# An antibody Fv against a helix-turn-helix regulator

The starting design is an antibody Fv that rests its heavy-chain CDR-H3 loop against a helix of a helix-turn-helix transcriptional regulator from Methylopumilus.

Target sequence: MLTKTKAFGRALKKIRLKKKLTQEDLSLEAQLARVYISELEYGKKTPSIETVFKLSRALNVRCSKLMDLTEEEFIK

Starting design: VH: EVQLVQSGAEVKKPGSSVKVSCKASGYSFSRHVISWVRQAPGQGLEWMGEINLAKGTTYYAQKFQGRVTITADESTSTAYMELSSLRSEDTAVYYCARALILSPNILLYWGQGTLVTVSS VL: NFMLTQPHSVSESPGKTVTISCTRSSGSIDSPNVQWYQQRPGSAPTTVIYRGNQRLSGVPDRFSGSIDSSSNSASLTISGLKTEDEADYYCQSGESSSRVLVFGGGTKLTVL

Modelled complex:
């Protein structure tokens, strides 16, 4: 069972790759540092609610979808 | 940081062509979406077209279809906009702008502009 | 095939609040990415607001954007108005896969 932070990181990476974006691409789309995106994907940082909203808007998905994917990773 | 540096001002005669350059830095050029916008003196902003290097596509505003060509050279990280059959009403400042990949209608960073004057 | 309509000019005193409207002629304002650009005299435009209400990094928090679906419009609000806010402001719309970008006619903000 993953931690919640690592589950979020896996969900984020999966949808970024589904959208065919590099971490640099997502950095531009979300207006977040590339290093921070890497830290989120590797489970090194816990995202704030504000960060979750920025990422979901940048990926053109609802926050609820991103959180659904996070729960899916968590229960694996 | 993303920077867009454009070529210098040009004076052209009617019927000729102009090619404005836009050199990008601070991001991998092969992932760029570059949009071109012009502004005639005392007028508003007018979209001309875009090049999406990630998808390999170009799109042109209908008004400029057939007169505008947008290209890029990855080896120099430079986008180009060429406008042919120039008329006096093409006198304007021409801007390039960096757009988002998933939302290319969103322009985030702008070049400094290039004044093109068309006069006889 | 739509238009974005802005007031030609607005003015307000320093320290006060101004709101610049942007009304869409057809289609919905609600889901489009409405952007706001500031252009000071003699300068290139700079992006202030994107996606309706998000500030670009480095833009002061006294700038805010909003959407009103009932009037099919977007608004740029500048509070604590400063003389350096005197500029032309353009709204702009389109979609992520759009082949067309549409700008409003621009609004000249005068700070008196």
């Amino acid at each position: 069972m993953l931690t919640k932070t690592k589950a979020f990181g896996r969900a984020l990476k999966k949808i970024r790759l589904k959208k065919k974006l590099t971490q640099e691409d997502l950095s531009l789309e979300a207006q977040l540092a590339r290093v921070y995106i890497s830290e989120l994907e590797y489970g090194k940082k816990t995202p704030s609610i504000e960060t979750v909203f920025k990422l979901s808007r940048a990926l053109n998905v609802r926050c609820s979808k991103l959180m659904d994917l996070t729960e899916e990773e968590f229960i694996k | 940081e993303v920077q867009l540096v454009q070529s210098g001002a040009e004076v052209k005669k009617p019927g000729s062509s102009v090619k404005v350059s836009c050199k990008a830095s601070g991001y991998s050029f092969s992932r760029h979406v570059i949009s071109w916008v012009r502004q005639a003196p005392g007028q508003g902003l007018e979209w001309m077209g875009e090049i999406n290097l990630a998808k390999g596509t170009t799109y042109y505003a209908q008004k400029f279809q057939g007169r505008v060509t947008i290209t890029a050279d990855e080896s120099t990280s430079t986008a180009y906009m060429e406008l042919s059959s120039l008329r006096s009403e093409d006198t304007a400042v021409y801007y390039c702008a960096r757009a988002l990949i998933l939302s290319p209608n969103i322009l985030l960073y702008w070049g400094q502009g290039t004044l093109v004057t068309v006069s006889s | 095939n739509f238009m974005l309509t802005q007031p030609h000019s607005v003015s307000e005193s320093p320290g006060k609040t101004v709101t610049i409207s942007c009304t869409r002629s057809s289609g919905s304002i609600d889901s489009p990415n409405v952007q706001w650009y500031q252009q000071r005299p003699g300068s290139a435009p700079t992006t202030v607001i994107y996606r309706g209400n998000q500030r670009l990094s480095g833009v002061p928090d006294r700038f805010s954007g909003s959407i009103d679906s009932s009037s099919n419009s977007a608004s740029l609000t500048i509070s604590g108005l400063k003389t350096e806010d005197e500029a032309d402001y353009y709204c702009q719309s389109g979609e992520s896969s759009s082949r067309v970008l549409v700008f409003g006619g621009g609004t000249k903000l005068t700070v008196l």

All structures and outcomes here come from a prediction model, and none was measured. Binder residues carry H: (heavy) or L: (light), and target residues have no prefix. Numbering is sequential along each chain.

H:Leu100, H:Ile101 and H:Leu102 gather around Glu29, the latter two hydrogen-bonding to it through their backbones. H:Arg31 forms a salt bridge with Asp25, while the light chain reaches Glu29, Gln31 and Arg57. Each design is made from and compared with the parent sequence, meaning the best one so far.

## CDR-H3 and CDR-L2 around Glu29

What does H:Ile101→Met + H:Ser103→Phe + L:Arg51→Phe do? The isoleucine lies against Leu21 and Asp25, the serine grazes Glu29, and the arginine contacts Arg57 and hydrogen-bonds to the Glu29 backbone.

Predicted affinity falls sharply. No reliable pose emerges, and the three replacements cannot be judged separately.

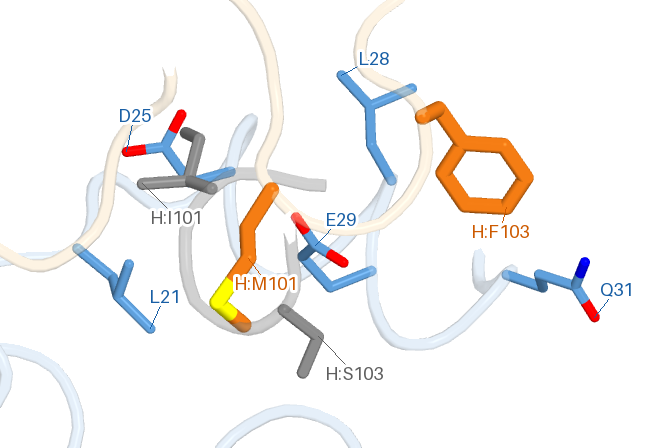
H:Ile101→Met + H:Ser103→Phe near Asp25 and Glu29, with old side chains gray, new ones orange and target residues blue. Throughout, dashed lines are the polar contacts of just the one model drawn; a bond that most other predictions lack is treated as absent in the text.

How does H:Ile101→Tyr fare alone, in the position touching Leu21, Asp25 and Glu29?

It is computed to be strongly unfavorable. The binder cannot be placed with confidence, perhaps because a large ring fits poorly where the loop backbone approaches Glu29.

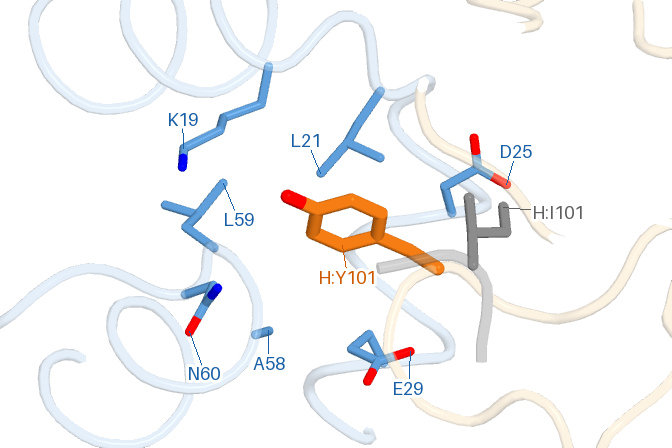
H:Ile101→Tyr with Leu21, Asp25 and Glu29.

What follows from H:Tyr109→Trp + L:Arg51→Asn? The tyrosine touches Leu28 and hydrogen-bonds to Gln31, while the arginine meets Glu29 and Arg57.

The pair is predicted to impair binding severely. The pose is uncertain, so contacts cannot show whether the larger ring or the shorter, neutral asparagine is responsible.

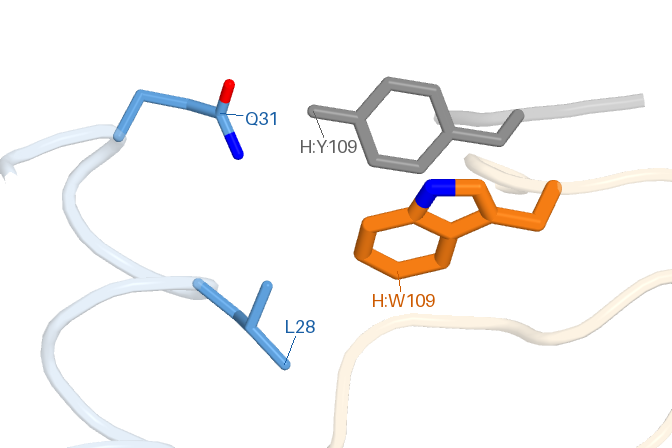
H:Tyr109→Trp with Leu28 and Gln31.

What is the effect of H:Leu102→Ile + H:Ser103→Asn? The leucine sits among Lys19, Leu21, Glu29 and Leu59, and the serine only brushes Glu29.

Predicted affinity rises, and this becomes the parent sequence. H:Ile102 retains Leu21 and Glu29 but loses Lys19 and Leu59, and H:Tyr109 loses its hydrogen bond to Gln31. H:Asn103, however, bonds to Glu29 through both backbone and side chain. An amide is a good donor for a carboxylate, which may outweigh the losses, though neither replacement is tested alone.

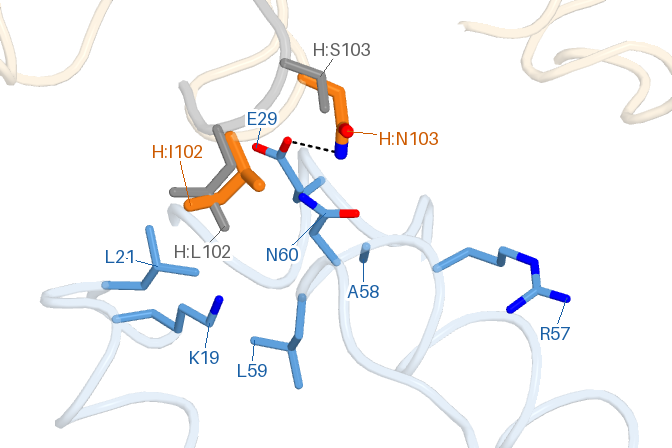
H:Leu102→Ile + H:Ser103→Asn with Leu21, Glu29 and Leu59.

## The surface along Asp25, Leu28 and Gln31

How does H:Arg98→Gly + H:Leu108→Tyr + L:Tyr50→Val compare? In the parent sequence, the arginine skims Leu28, the leucine rests on it, and the tyrosine lies against Gln31.

The predicted effect is strongly negative. H:Tyr108 contacts Leu28 and hydrogen-bonds to Glu29, but the glycine and valine make no lasting contact. Although H:Ile102 gains Leu59 and Asn60, the hydrogen bonds from H:Arg31 to Lys20 and H:Ile101 to Glu29 disappear. The new contacts may come at the expense of more useful ones.

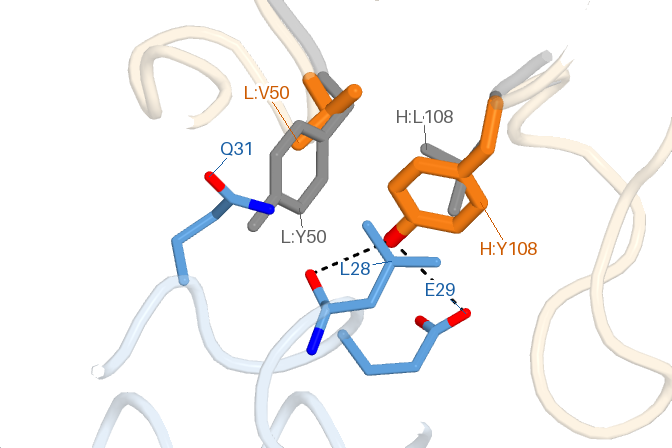
H:Leu108→Tyr + L:Tyr50→Val with Leu28, Glu29 and Gln31, the parent overlaid on the new pose.

What happens with H:Tyr109→Pro + L:Arg51→Leu? The tyrosine now only grazes Leu28 and Gln31, while the arginine still engages Glu29 and Arg57.

Predicted affinity falls steeply, and no dependable pose remains. Proline might distort the base of CDR-H3, or leucine might suit these charged neighbors poorly.

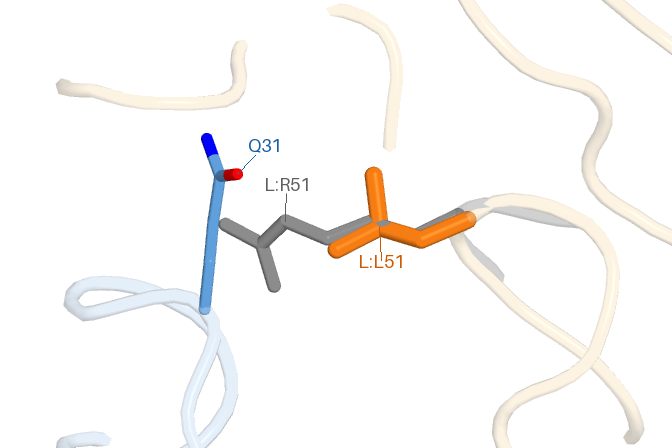
L:Arg51→Leu with Gln31, the parent overlaid on the new pose.

What does H:Arg31→Tyr do, where arginine pairs with Asp25 and hydrogen-bonds to the Lys20 backbone?

This replacement is computed to be highly unfavorable. The binder's placement becomes uncertain. Neutral tyrosine cannot form a salt bridge, so the result suggests that the charge pair helps anchor CDR-H1.

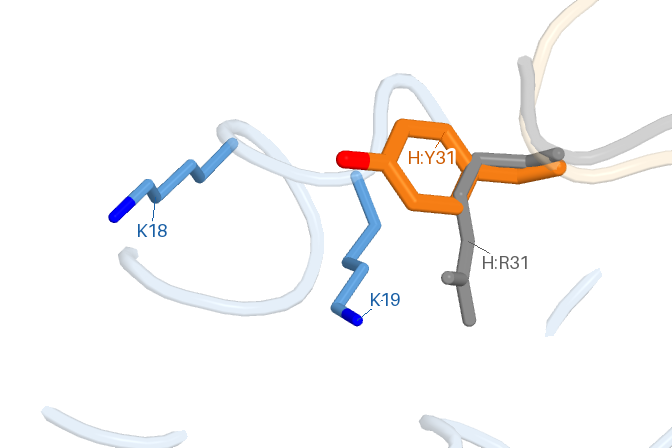
H:Arg31→Tyr with Lys18 and Lys19, the parent overlaid on the new pose.

How does H:Leu100→Phe + L:Asn33→Leu + L:Gly94→Ser fare? H:Leu100 touches Leu28 and Glu29, while neither light-chain residue has a steady partner.

The predicted effect is negative. H:Phe100 keeps only Glu29, both new light-chain residues stay unengaged, and L:Arg51 loses its bond to Glu29. Contacts gained elsewhere with Leu28, Gln31 and Leu59 apparently do not compensate.

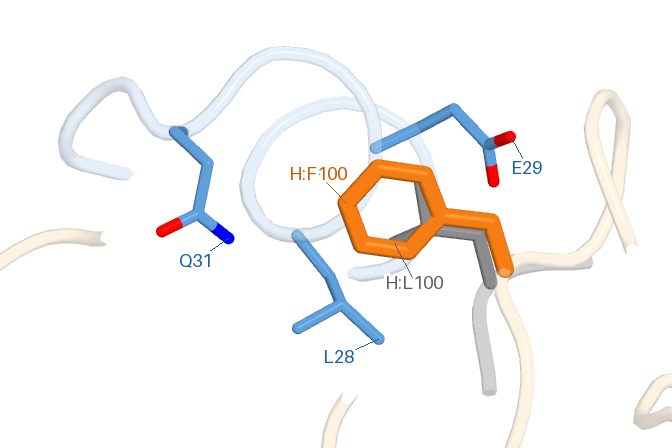
H:Leu100→Phe with Leu28, Glu29 and Gln31.

## The CDR-H3 tip and its neighbors

What comes of H:Ile102→Lys, where isoleucine lies against Leu21 and Glu29 and bonds to Glu29 through its backbone?

It is predicted to impair binding greatly. No trustworthy pose results. Despite the nearby glutamate, this position probably needs a nonpolar side chain to cover Leu21.

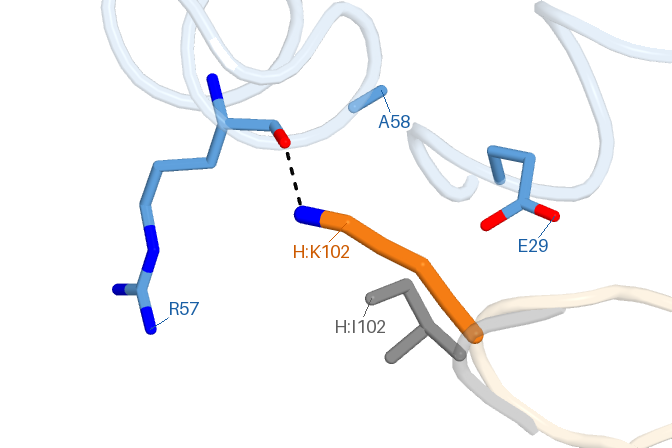
H:Ile102→Lys with Glu29, Arg57 and Ala58, the parent overlaid on the new pose.

What about H:Ile102→Lys + H:Leu108→Ile + L:Tyr50→Ser? The original residues contact Leu21 and Glu29, Leu28, and Gln31, respectively.

The combination is computed to be very unfavorable. In a different pose, the lysine reaches Glu29 and the Arg57 backbone, H:Ile108 stays on Leu28, and the serine just brushes Leu28. Leaving Leu21 and Gln31 may contribute to the loss.

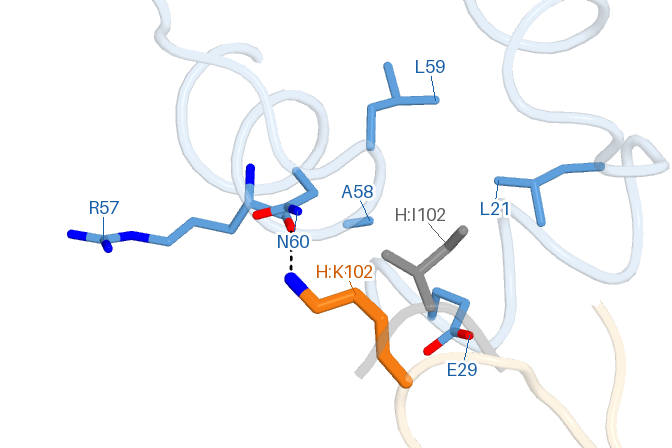
H:Ile102→Lys with Leu21, Glu29 and Arg57.

Which way does H:Ile102→Arg + L:Arg51→Glu go? The isoleucine covers Leu21 and Glu29, and the light-chain arginine spans Glu29 and Arg57.

Predicted affinity falls a long way. The binder docks differently, with H:Arg102 bonding to the backbones of Leu28 and Glu29 and L:Glu51 scarcely reaching Gln31. Again, new polar bonds seem a poor exchange for the original fit.

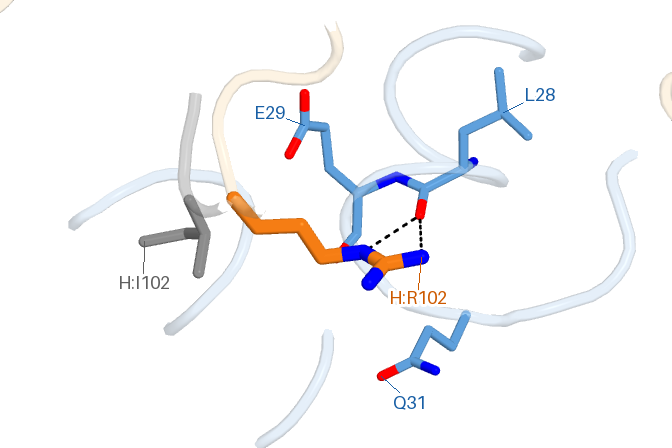
H:Ile102→Arg with Leu28, Glu29 and Gln31, the parent overlaid on the new pose.

What results from H:Leu100→Phe + H:Ile101→Val + H:Ile102→Ser? All three original residues meet Glu29, and they also touch Leu28, Asp25 and Leu21, respectively.

The predicted effect is large and negative. No clear pose is found. Reshaping three adjacent side chains may spoil the loop's fit, but their separate roles are unresolved.

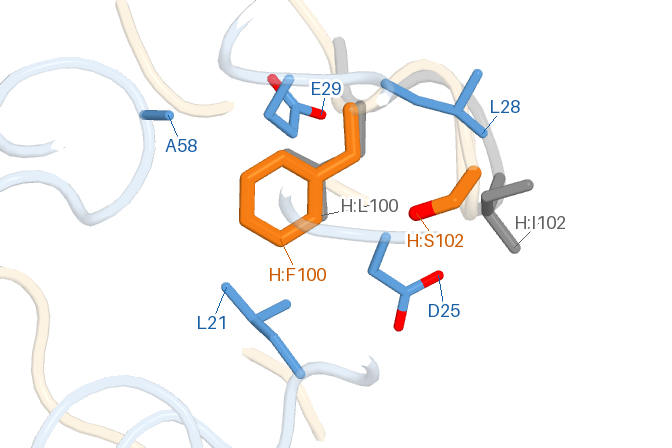
H:Leu100→Phe + H:Ile102→Ser with Leu21, Leu28 and Glu29, the parent overlaid on the new pose.

How does H:Arg31→Tyr + H:Ile101→Gly turn out? Both original residues contact Asp25, with the arginine also bonding to Lys20 and the isoleucine backbone to Glu29.

Together they are predicted to impair binding severely, and the pose is unresolved. The tyrosine replacement is already costly alone, so this says little about glycine, which might additionally loosen the loop.

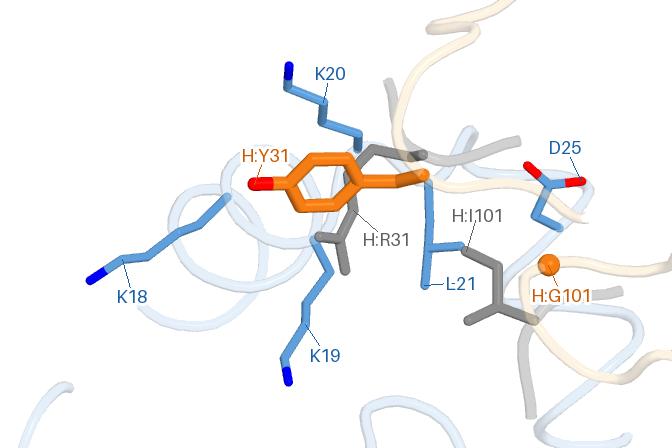
H:Arg31→Tyr + H:Ile101→Gly with Lys20, Leu21 and Asp25, the parent overlaid on the new pose.

What does H:Ile102→Leu + L:Tyr50→Phe + L:Arg51→His do? The isoleucine touches Leu21 and Glu29, the tyrosine Gln31, and the arginine Glu29 and Arg57.

It is predicted to improve binding, and all three replacements enter the parent sequence. H:Leu102 recovers Lys19 and Leu59 and adds a backbone hydrogen bond to Asn60. L:Phe50 keeps Gln31, while L:His51 keeps Arg57 without the Glu29 bond. Nearby, H:Asn103 bonds to Asn60, L:Asn53 bonds to Arg57, and L:Leu56 meets Gln31. The broader interface plausibly explains the gain, though no single replacement can take the credit.

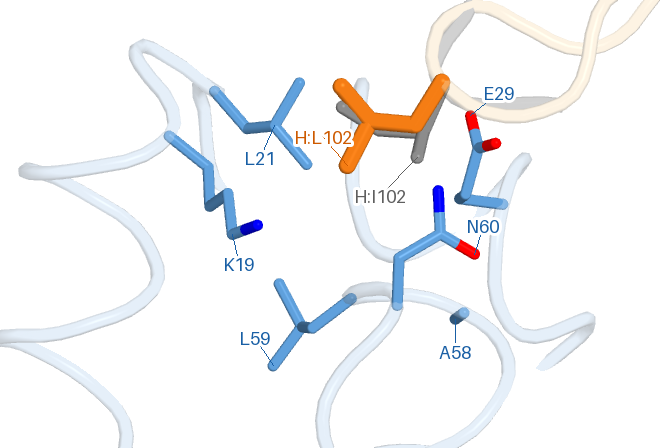
H:Ile102→Leu with Lys19, Leu21, Glu29, Leu59 and Asn60.

## CDR-H2 and the residues facing Leu28

What is the effect of H:Ala54→Ile, at a CDR-H2 position with no steady target contact?

The replacement is computed to be favorable and is carried forward. Isoleucine makes no lasting contact either, so the contacts do not explain this result.

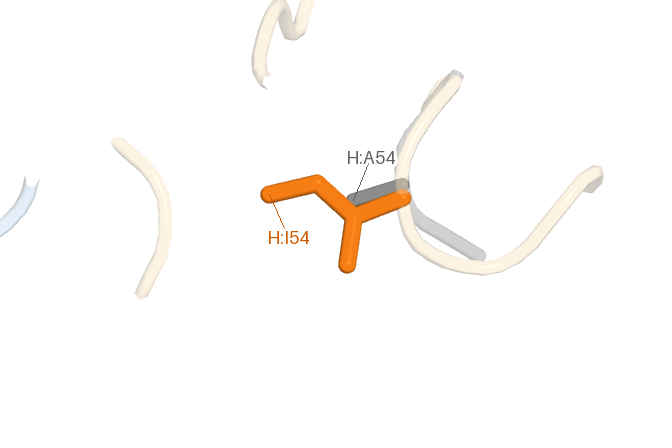
H:Ala54→Ile, with no target residue near enough to draw.

How does H:Arg98→Tyr + H:Tyr109→Phe + L:Ser57→Asp compare? The arginine and tyrosine now both rest on Leu28, the tyrosine again hydrogen-bonds to Gln31, and the serine grazes Gln31.

Predicted affinity falls. All three new residues touch the target only lightly, and phenylalanine lacks the hydroxyl for bonding to Gln31. H:Tyr27 gains Leu28, but H:Leu100 and H:Leu108 lose it, suggesting a looser fit around that side chain.

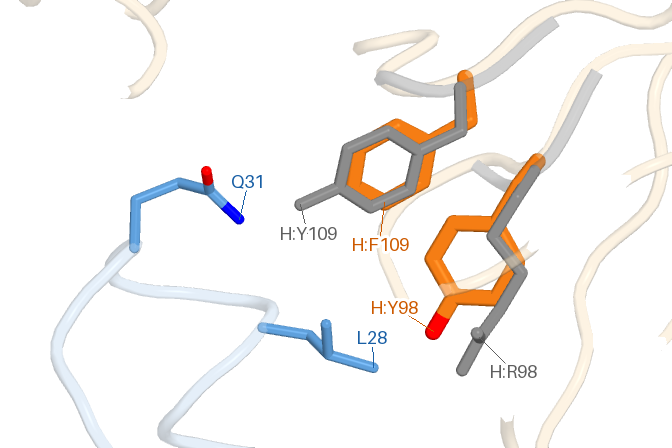
H:Arg98→Tyr + H:Tyr109→Phe with Leu28 and Gln31.

What happens with H:Leu100→His + L:Pro32→Ser? The leucine lies against Leu28 and Glu29, and the proline has no stable contact.

The design is computed to be strongly unfavorable. The pose shifts, with H:His100 bonding to the backbones of Arg57 and Ala58. H:Arg98 gains a salt bridge to Glu29, but H:Leu102 loses its hold there. A polar ring may suit Leu28 poorly, although removing the proline could also matter.

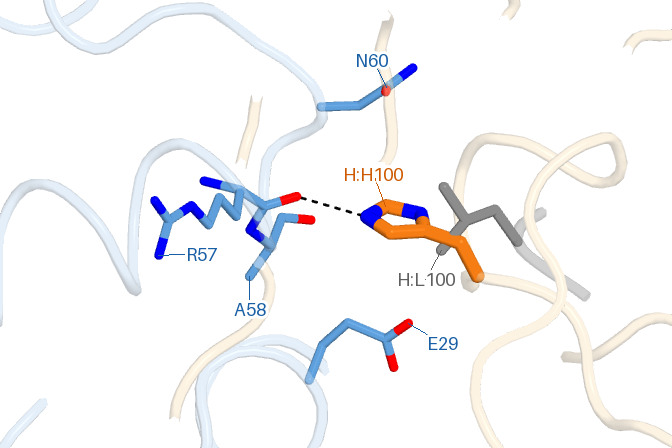
H:Leu100→His with Glu29, Arg57, Ala58 and Asn60, the parent overlaid on the new pose.

## The whole interface

The best design overall carries H:Ala54→Ile + H:Ser103→Asn + L:Tyr50→Phe + L:Arg51→His, with H:Leu102 restored. Its predicted affinity is far above that of the starting design, and its interface is modelled with confidence.

Final design: VH: EVQLVQSGAEVKKPGSSVKVSCKASGYSFSRHVISWVRQAPGQGLEWMGEINLIKGTTYYAQKFQGRVTITADESTSTAYMELSSLRSEDTAVYYCARALILNPNILLYWGQGTLVTVSS VL: NFMLTQPHSVSESPGKTVTISCTRSSGSIDSPNVQWYQQRPGSAPTTVIFHGNQRLSGVPDRFSGSIDSSSNSASLTISGLKTEDEADYYCQSGESSSRVLVFGGGTKLTVL

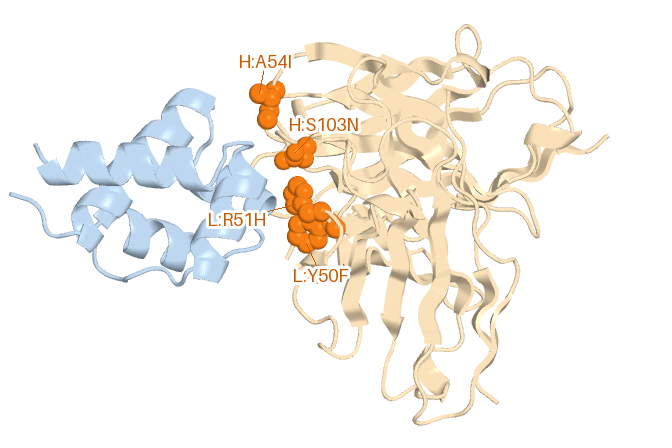
The final complex, with the target pale blue, the binder pale orange and side chains that differ from the start as orange spheres.

The predictions favor a CDR-H3 that surrounds Glu29 with hydrogen bonds, from the backbones of H:Ile101, H:Leu102 and H:Asn103 and from the asparagine's amide. Around these bonds they favor branched aliphatic side chains: H:Leu102 against Leu21 and Leu59, H:Ile101 against Asp25, and H:Leu100 and H:Leu108 on Leu28.

On the flanks, they favor a positive H:Arg31 opposite Asp25, the long H:Arg98 beside Leu28, and H:Tyr109 with a ring for Leu28 and a hydroxyl for Gln31. In the light chain, the rings of L:Phe50 and L:His51 meet Gln31 and Arg57, supported by hydrogen bonds from L:Asn53 and L:Gln54. H:Ile54 is favored for reasons the contacts leave open.

The clearest things to avoid, each predicted to impair binding on its own, are H:Arg31→Tyr, H:Ile101→Tyr and H:Ile102→Lys. Rings in place of H:Leu100, small residues in place of L:Phe50, and replacements of H:Arg98 or H:Tyr109 also look unfavorable in the predictions, but that evidence comes only from combinations.